# A minibinder on the helix and strand face of UreE

The binder covers a surface of the urease accessory protein UreE from Paenibacillus azoreducens made of a helix, neighbouring strands and the loops around them. It is a minibinder with four helices and a loop between the first two. All structures and binding effects here are computed predictions, not measurements.

Target sequence: MIIEEIIANIEHLDREEIGKRHIEKVYLESADLVKRIQRVTTDHGNEIGIRLKQQRDLVAGDVLYMDDKNMIIVDVHSDDLLVIRPRSLQEMGNIAHQLGNRHLPAQFERDEMLVQYDYLVEELLVQLHIPHAREERKVKQAFRHIGHSHG

Starting binder: SSDEEAARAIIRVLKRRGGFFDAAGALAALLRFAKRDGADRSVIRELREALDDLSDEAIEALREVERES

Folding the sequences together gives this model.
């Protein structure tokens, strides 16, 4: 089976549509979400090829396959994160500026800022007195780095 | 206020920088903070407008924040 297009994301499907189907998952490391061409094995042992025609990353909850009784979705393994909980616009802006200066990618879940664990970032947050915690958590999308993959 | 001025400057940076940040997520989080903290209506309108200028994903993020109110 070769998957060339993402059908939908589970976040945009009705509960009824999801609940009437058996869910099969492809578990990816978050870093592999950027790979538009890859061979993967589902949690049921099925091998599938992904060869996306669209120029986009995979996102957690992406539906790779769907029929009347079954669906295959993308899930992600947890990352070791710093979860940053700014208390104000000023705190969020300050840490966003500092991370930008260091070329560190970040994501948001509601009002929490998520970065991959980095001891120097942890020290910075302590120095700035910005609330944070180190947590293992699934991210929705890959962390993107500008131009540093040229090896 | 100085907080509002800082918020506007940060919005401009987020809109220009792309690539490092989930801009839609960042602007939605800023909007949540502004609404909870009772920021000036002009700041709230500016944040909404910044989100509206983004992709369909950003539009859904804005709707989610509005539903929470």

Edits are always to the binder, which has 69 residues, so every higher residue number belongs to the target. Each round is compared with the working design, the best so far.

## The loop and its flanking helices

Round 1 changes Arg17 to Phe in helix 1 and Gly25 to Lys in helix 2. Arg17 grazes Gly100, and Gly25 grazes Phe108 and Arg110. The variant is expected to equal the working design, which stays. Phe17 rests on Gly100 and Asn101, and Lys25 forms a salt bridge with Glu109. Binder Asp22 loses its backbone hydrogen bond to Ala106, so gains and losses may cancel.

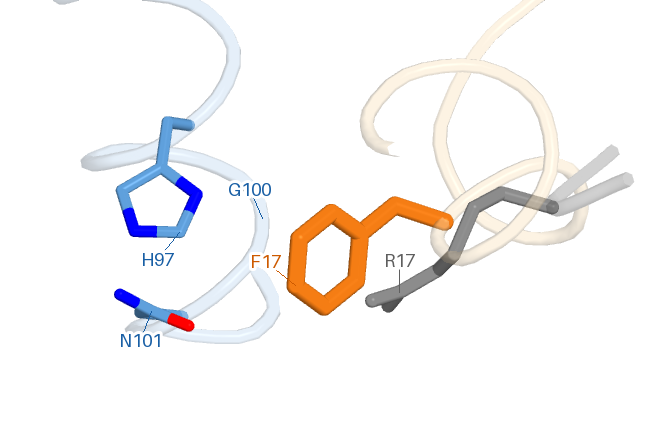
Arg17 to Phe near His97, Gly100 and Asn101, with the old side chain gray, the new one orange and target residues blue. Dashes in these pictures mark polar contacts in a single prediction; the discussion ignores those that don't recur across predictions.

Round 2 changes Phe20 to Ile and Phe33 to Ala. Loop residue Phe20 lies against His103 and Ile146, its backbone bonded to Ala106. Phe33, in helix 2, covers Pro86 through Leu89, Met92 and Asp111. The predicted verdict is a much poorer binder, and both edits are dropped. No reliable pose emerges, plausibly because alanine cannot fill the space the ring leaves at 33.

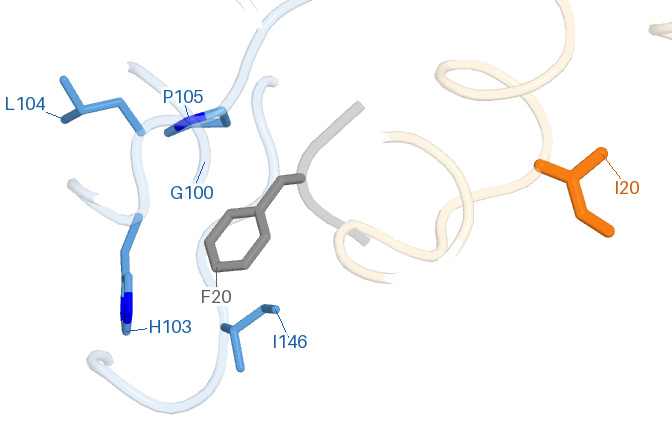
Phe20 to Ile near His103, Pro105 and Ile146, with the variant laid onto the earlier pose.

Round 3 changes Asp3 to Glu and Phe20 to Ile. Asp3, in helix 1, only brushes Gln90, while Phe20 meets His103, Ala106 and Ile146. The pair is predicted to stabilize the complex and enters the working design. Glu3 just reaches Leu89. Ile20 keeps the old contacts and adds Pro105, so its branched chain may fit this loop better. The result also points to Ala33 as the problem in round 2.

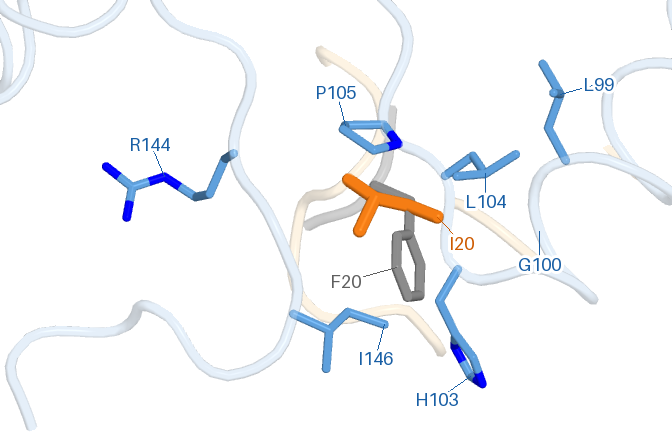
Phe20 to Ile near His103, Pro105 and Ile146.

## Helix 2 and the edges of the site

Round 4 changes Ala7 to Glu in helix 1 and Glu68 to Asp in helix 4. Ala7 has no lasting target contact, and Glu68 forms a salt bridge with Arg110. With these edits, predicted affinity falls sharply, and neither is kept. The variant has no dependable pose. Aspartate may be too short for the bridge, or a charge at 7 may disturb the binder.

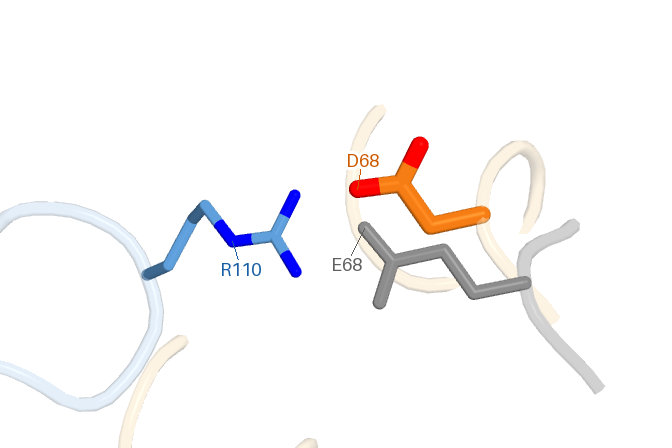
Glu68 to Asp beside Arg110.

Round 5 changes Gly25 to Lys and Asp37 to Glu, both in helix 2. Gly25 skims Phe108, and Asp37 hydrogen-bonds to the backbone of Leu89. The variant is expected to fall far short of the working design and is set aside. Its placement is uncertain, and the contacts do not reveal which edit is responsible.

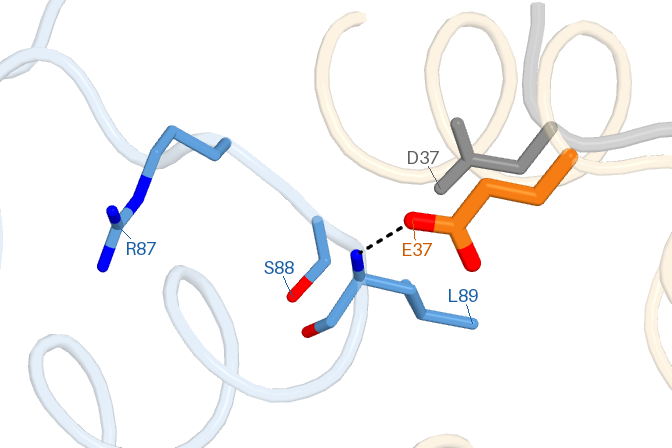
Asp37 to Glu near Arg87, Ser88 and Leu89.

Round 6 changes Arg17 to Phe and Phe33 to Ile. Arg17 brushes Gly100, Asn101, His103 and Ile146, while Phe33 covers Pro86, Ser88, Leu89, Met92 and Asp111. The computed verdict is an improved binder, which becomes the working design. Phe17 lies on His97, Gly100 and Asn101, where a flat ring may suit the surface that glycine leaves open. Ile33 holds Ser88, Leu89 and Asp111, and binder Val13 gains Ala96 and His97. Since Phe17 brought no net gain in round 1, the combination may matter.

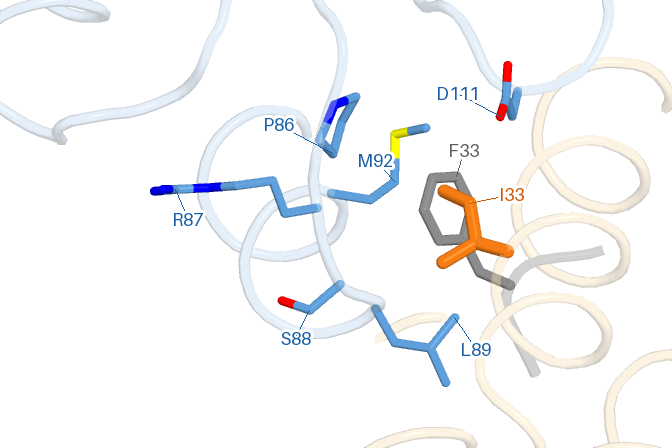
Phe33 to Ile near Pro86, Ser88, Leu89, Met92 and Asp111.

Round 7 changes Phe17 to Tyr and Arg41 to Glu. Phe17 rests on His97, Gly100 and Asn101, and Arg41, in helix 3, makes no regular target contact. The edits are predicted to leave stability about unchanged and are not adopted. Tyr17 stays on Gly100 and hydrogen-bonds to Asn101 but leaves His97, apparently an even trade. Glu41 stays clear of the target.

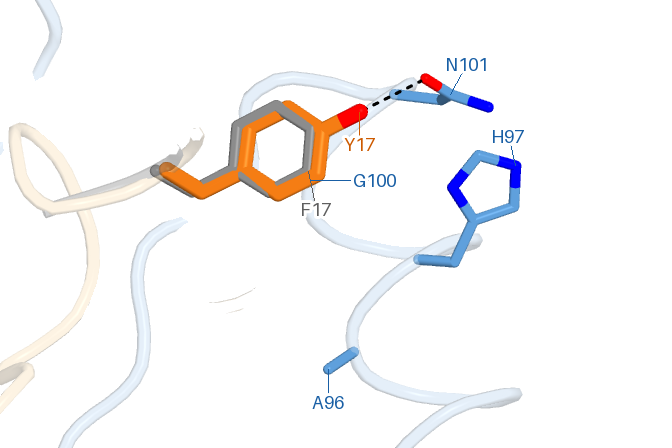
Phe17 to Tyr near His97, Gly100 and Asn101.

Round 8 changes Arg32 to His and Glu68 to Lys. Arg32, in helix 2, lies against Arg110 despite their like charges and hydrogen-bonds to its backbone. Glu68 pairs with the same arginine. Modelled affinity drops steeply, and the edits are discarded. His32 touches Arg110 and Asp111 without the hydrogen bond, and Lys68 loses contact. Removing both polar links probably costs the binder its hold here.

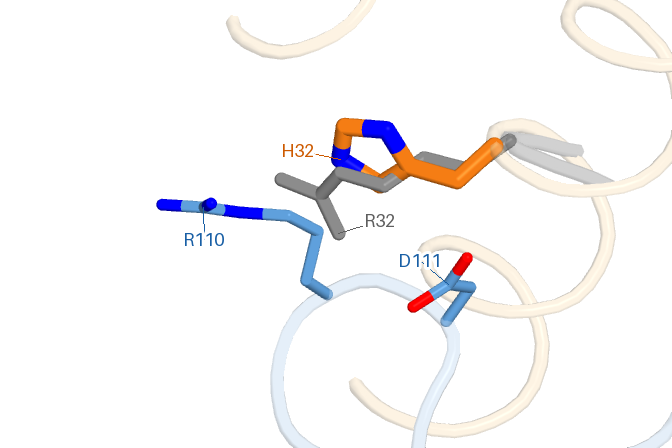
Arg32 to His beside Arg110 and Asp111.

## The loop and helix 2

Round 9 changes Gly19 to Ala and Ile20 to Thr in the loop. Gly19 grazes Arg144, and Ile20 packs against His103, Pro105, His145 and Ile146. The variant is expected to bind less well than the working design, which stands. Both new residues touch Ile146, and Thr20 keeps the backbone bond to Ala106. Its other packing is gone, and binder Phe21 leaves Pro105, suggesting a looser loop.

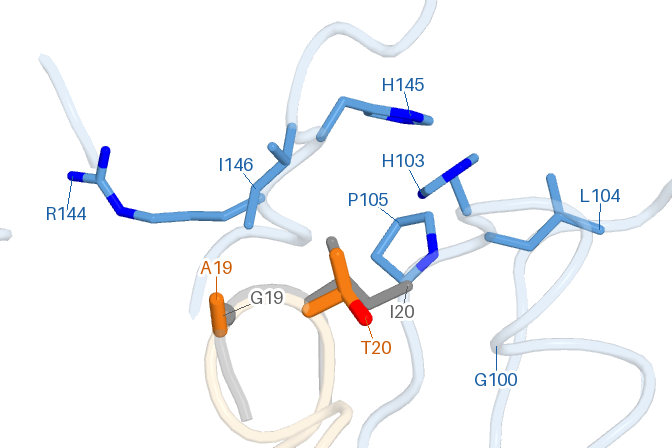
Gly19 to Ala and Ile20 to Thr near His103, Pro105, Arg144 and Ile146.

Round 10 changes Ala26 to Gly and Arg32 to Lys in helix 2. Ala26 sits on Phe108, and Arg32 bonds to the backbone of Arg110. The prediction is an impaired binder, so neither edit stays. Gly26 hardly reaches Phe108, Lys32 touches Arg110 without the bond, and the Glu68 salt bridge disappears. These losses probably add up, and glycine may also weaken the helix.

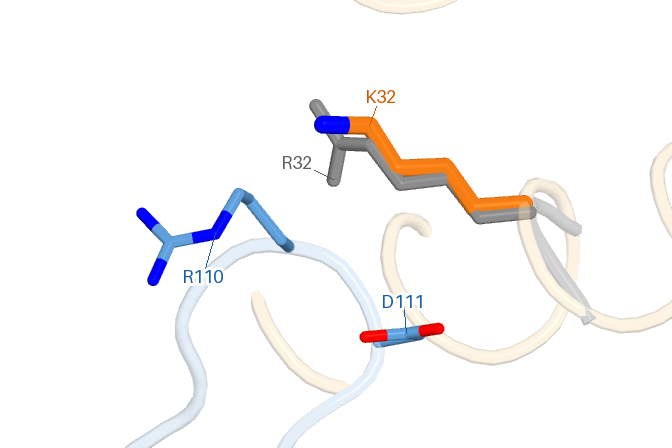
Arg32 to Lys beside Arg110 and Asp111.

Round 11 changes Arg36 to Gln and Asp37 to Ser in helix 2. Arg36 forms a salt bridge with Asp111 and bonds to the backbone of Arg87. Asp37 now only brushes Arg87 and Ser88. The pair is predicted to destabilize the complex greatly and is dropped. Gln36 scarcely reaches Asp111, Ser37 loses contact, and binder Ile33 leaves Leu89. Arginine's reach and charge likely help secure this end of the helix.

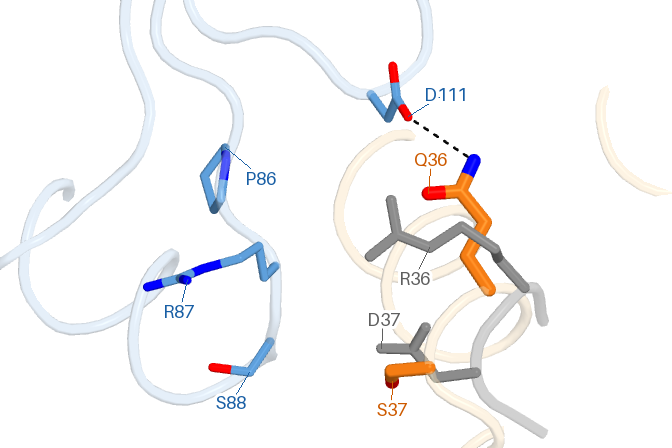
Arg36 to Gln and Asp37 to Ser near Arg87, Ser88 and Asp111.

Round 12 changes Phe21 to Leu and Gly25 to Glu. Loop residue Phe21 nestles among Ala96, Leu99, Pro105, Ala106, Phe108 and Met113, and Gly25 skims Phe108. Predicted affinity falls a long way, and the working design stays. No convincing pose is found. Leucine may underfill the hydrophobic pocket, and Glu25 may repel Glu109.

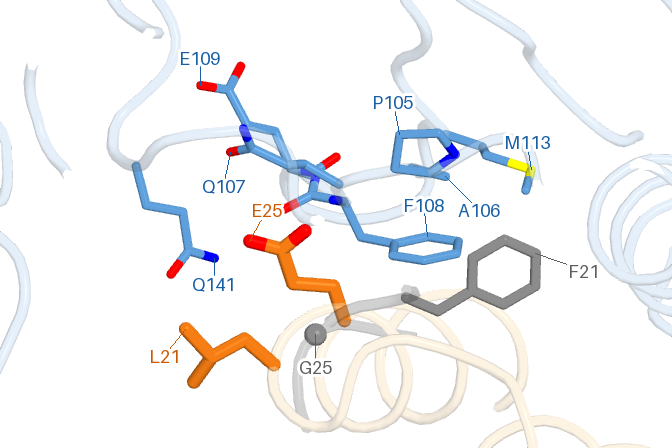
Phe21 to Leu and Gly25 to Glu near Phe108, Glu109 and Met113, with the variant laid onto the earlier pose.

## Helix 1, the loop and their neighbours

Round 13 changes Leu14 to Phe and Ile20 to Asp. Leu14, in helix 1, grazes Ala96, while Ile20 meets His103, Pro105, His145 and Ile146. The variant is expected to match the working design and is not carried forward. Phe14 reaches Met92, Ala96 and Phe108, and Asp20 retains only Ile146 and the Ala106 backbone bond. New packing at 14 may offset the loss at 20.

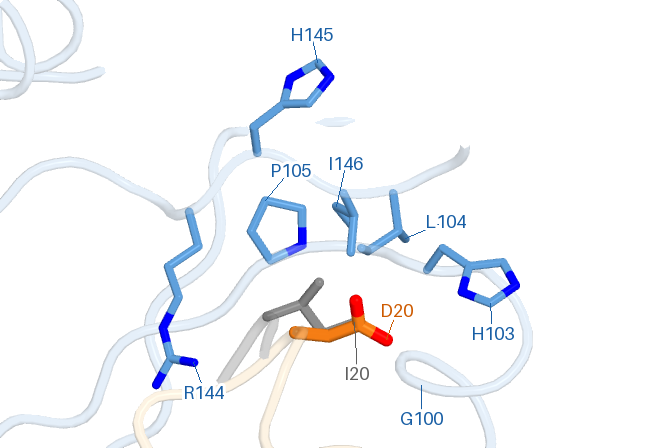
Ile20 to Asp near His103, Pro105, His145 and Ile146.

Round 14 changes Phe17 to Val and Glu68 to Gln. Phe17 covers His97, Gly100 and Asn101, and Glu68 pairs with Arg110. The computed verdict is a severely impaired binder, and both edits are dropped. The pose is unreliable. Valine lacks the ring's broad face and glutamine lacks the charge, so either could be responsible.

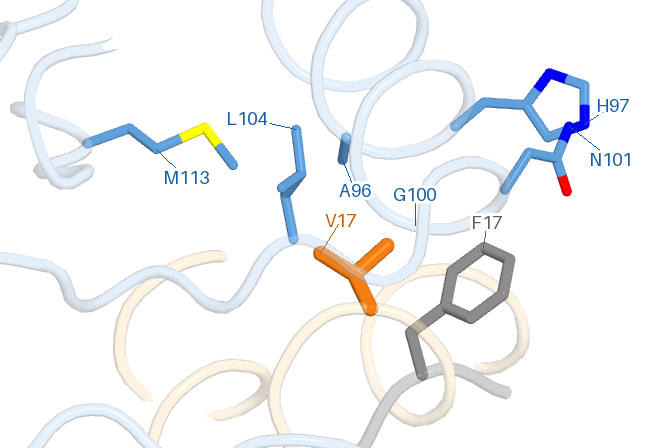
Phe17 to Val near His97, Gly100 and Asn101, with the variant laid onto the earlier pose.

Round 15 changes Leu14 to Ile and Ile20 to Ala. Leu14 brushes Ala96, and Ile20 lies against His103, Pro105, His145 and Ile146. The edits are predicted to destabilize the complex and are not kept. Ile14 loses contact, and Ala20 holds only Ile146 and the backbone bond. Unlike in round 13, nothing seems to make up for the lost loop packing.

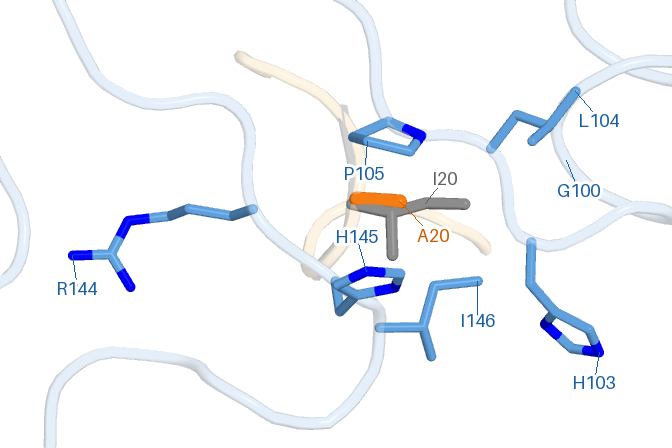
Ile20 to Ala near His103, Pro105, His145 and Ile146.

Round 16 changes Ile10 to Glu and Phe17 to Asn in helix 1. Ile10 rests on Leu89 and Gly93, and Phe17 on His97, Gly100 and Asn101. Expected affinity declines sharply, so the working design stands. No trustworthy pose results. Both edits replace nonpolar contacts with polar groups, and burying a charge at 10 could be especially costly.

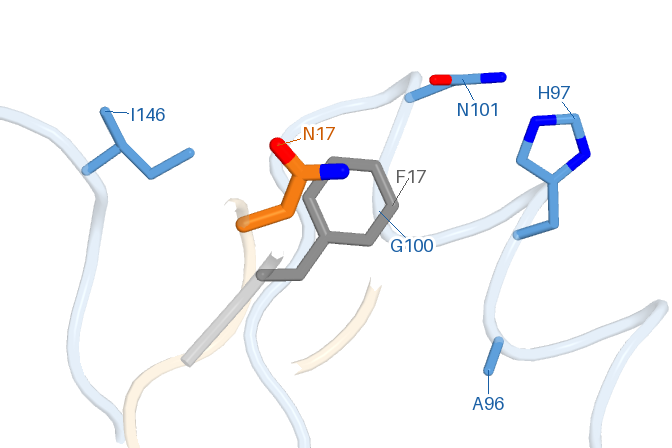
Phe17 to Asn near His97, Gly100 and Asn101, with the variant laid onto the earlier pose.

Round 17 changes Asp22 to Asn and Asp37 to Glu. Loop residue Asp22 shares a backbone hydrogen bond with Ala106, and Asp37 grazes Arg87 and Ser88. The variant is expected to surpass the working design and replaces it. Asn22 loses that bond and only brushes Ala106, Phe108 and Gln141. Glu37 packs on Ser88, while binder Ile33 and Arg36 both engage Pro86. Helix 2 may sit better, though neither edit is isolated. Glu37 evidently does not always cause the setback seen in round 5.

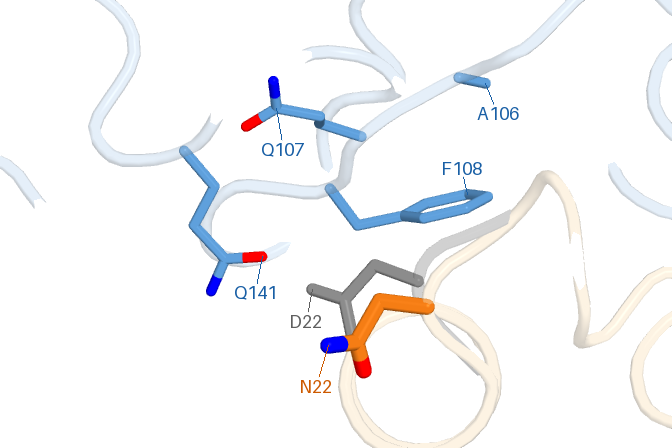
Asp22 to Asn near Ala106, Phe108 and Gln141.

## The assembled interface

The round 17 design is the best overall, with a confidently modelled interface and far better predicted binding than the start. It carries Glu3, Phe17, Ile20, Asn22, Ile33 and Glu37.

Final binder: SSEEEAARAIIRVLKRFGGIFNAAGALAALLRIAKREGADRSVIRELREALDDLSDEAIEALREVERES

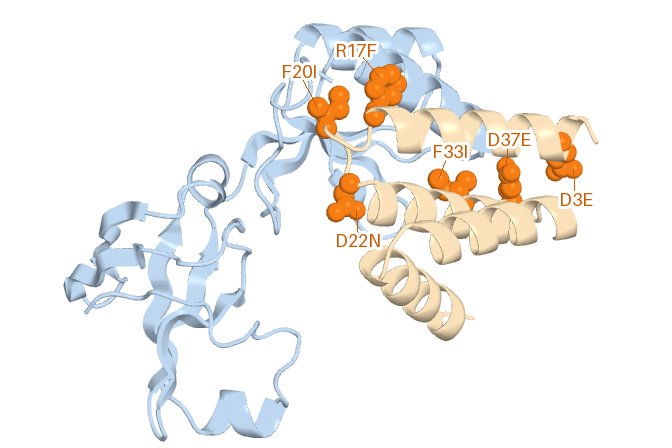
The final complex, with the target pale blue, the binder pale orange and side chains that differ from the start as orange spheres.

## What this surface asks of a binder

The predictions favor a hydrophobic centre, with binder Phe21 in the pocket around Leu99 and Phe108, Ile10 and Leu30 on Leu89, and Ala26 on Phe108. They favor an aromatic ring at 17 over Gly100, isoleucine at 20 against His103 and Pro105, and a substantial nonpolar side chain such as isoleucine at 33.

At the rim, they favor long charged side chains: Arg32 and Glu68 for Arg110, and Arg36 for Asp111. Shrinking the central side chains, putting a charge at 10, or shortening, neutralizing or reversing the rim charges generally accompanies weaker predicted binding. Because the edits come in pairs, each single preference remains an inference.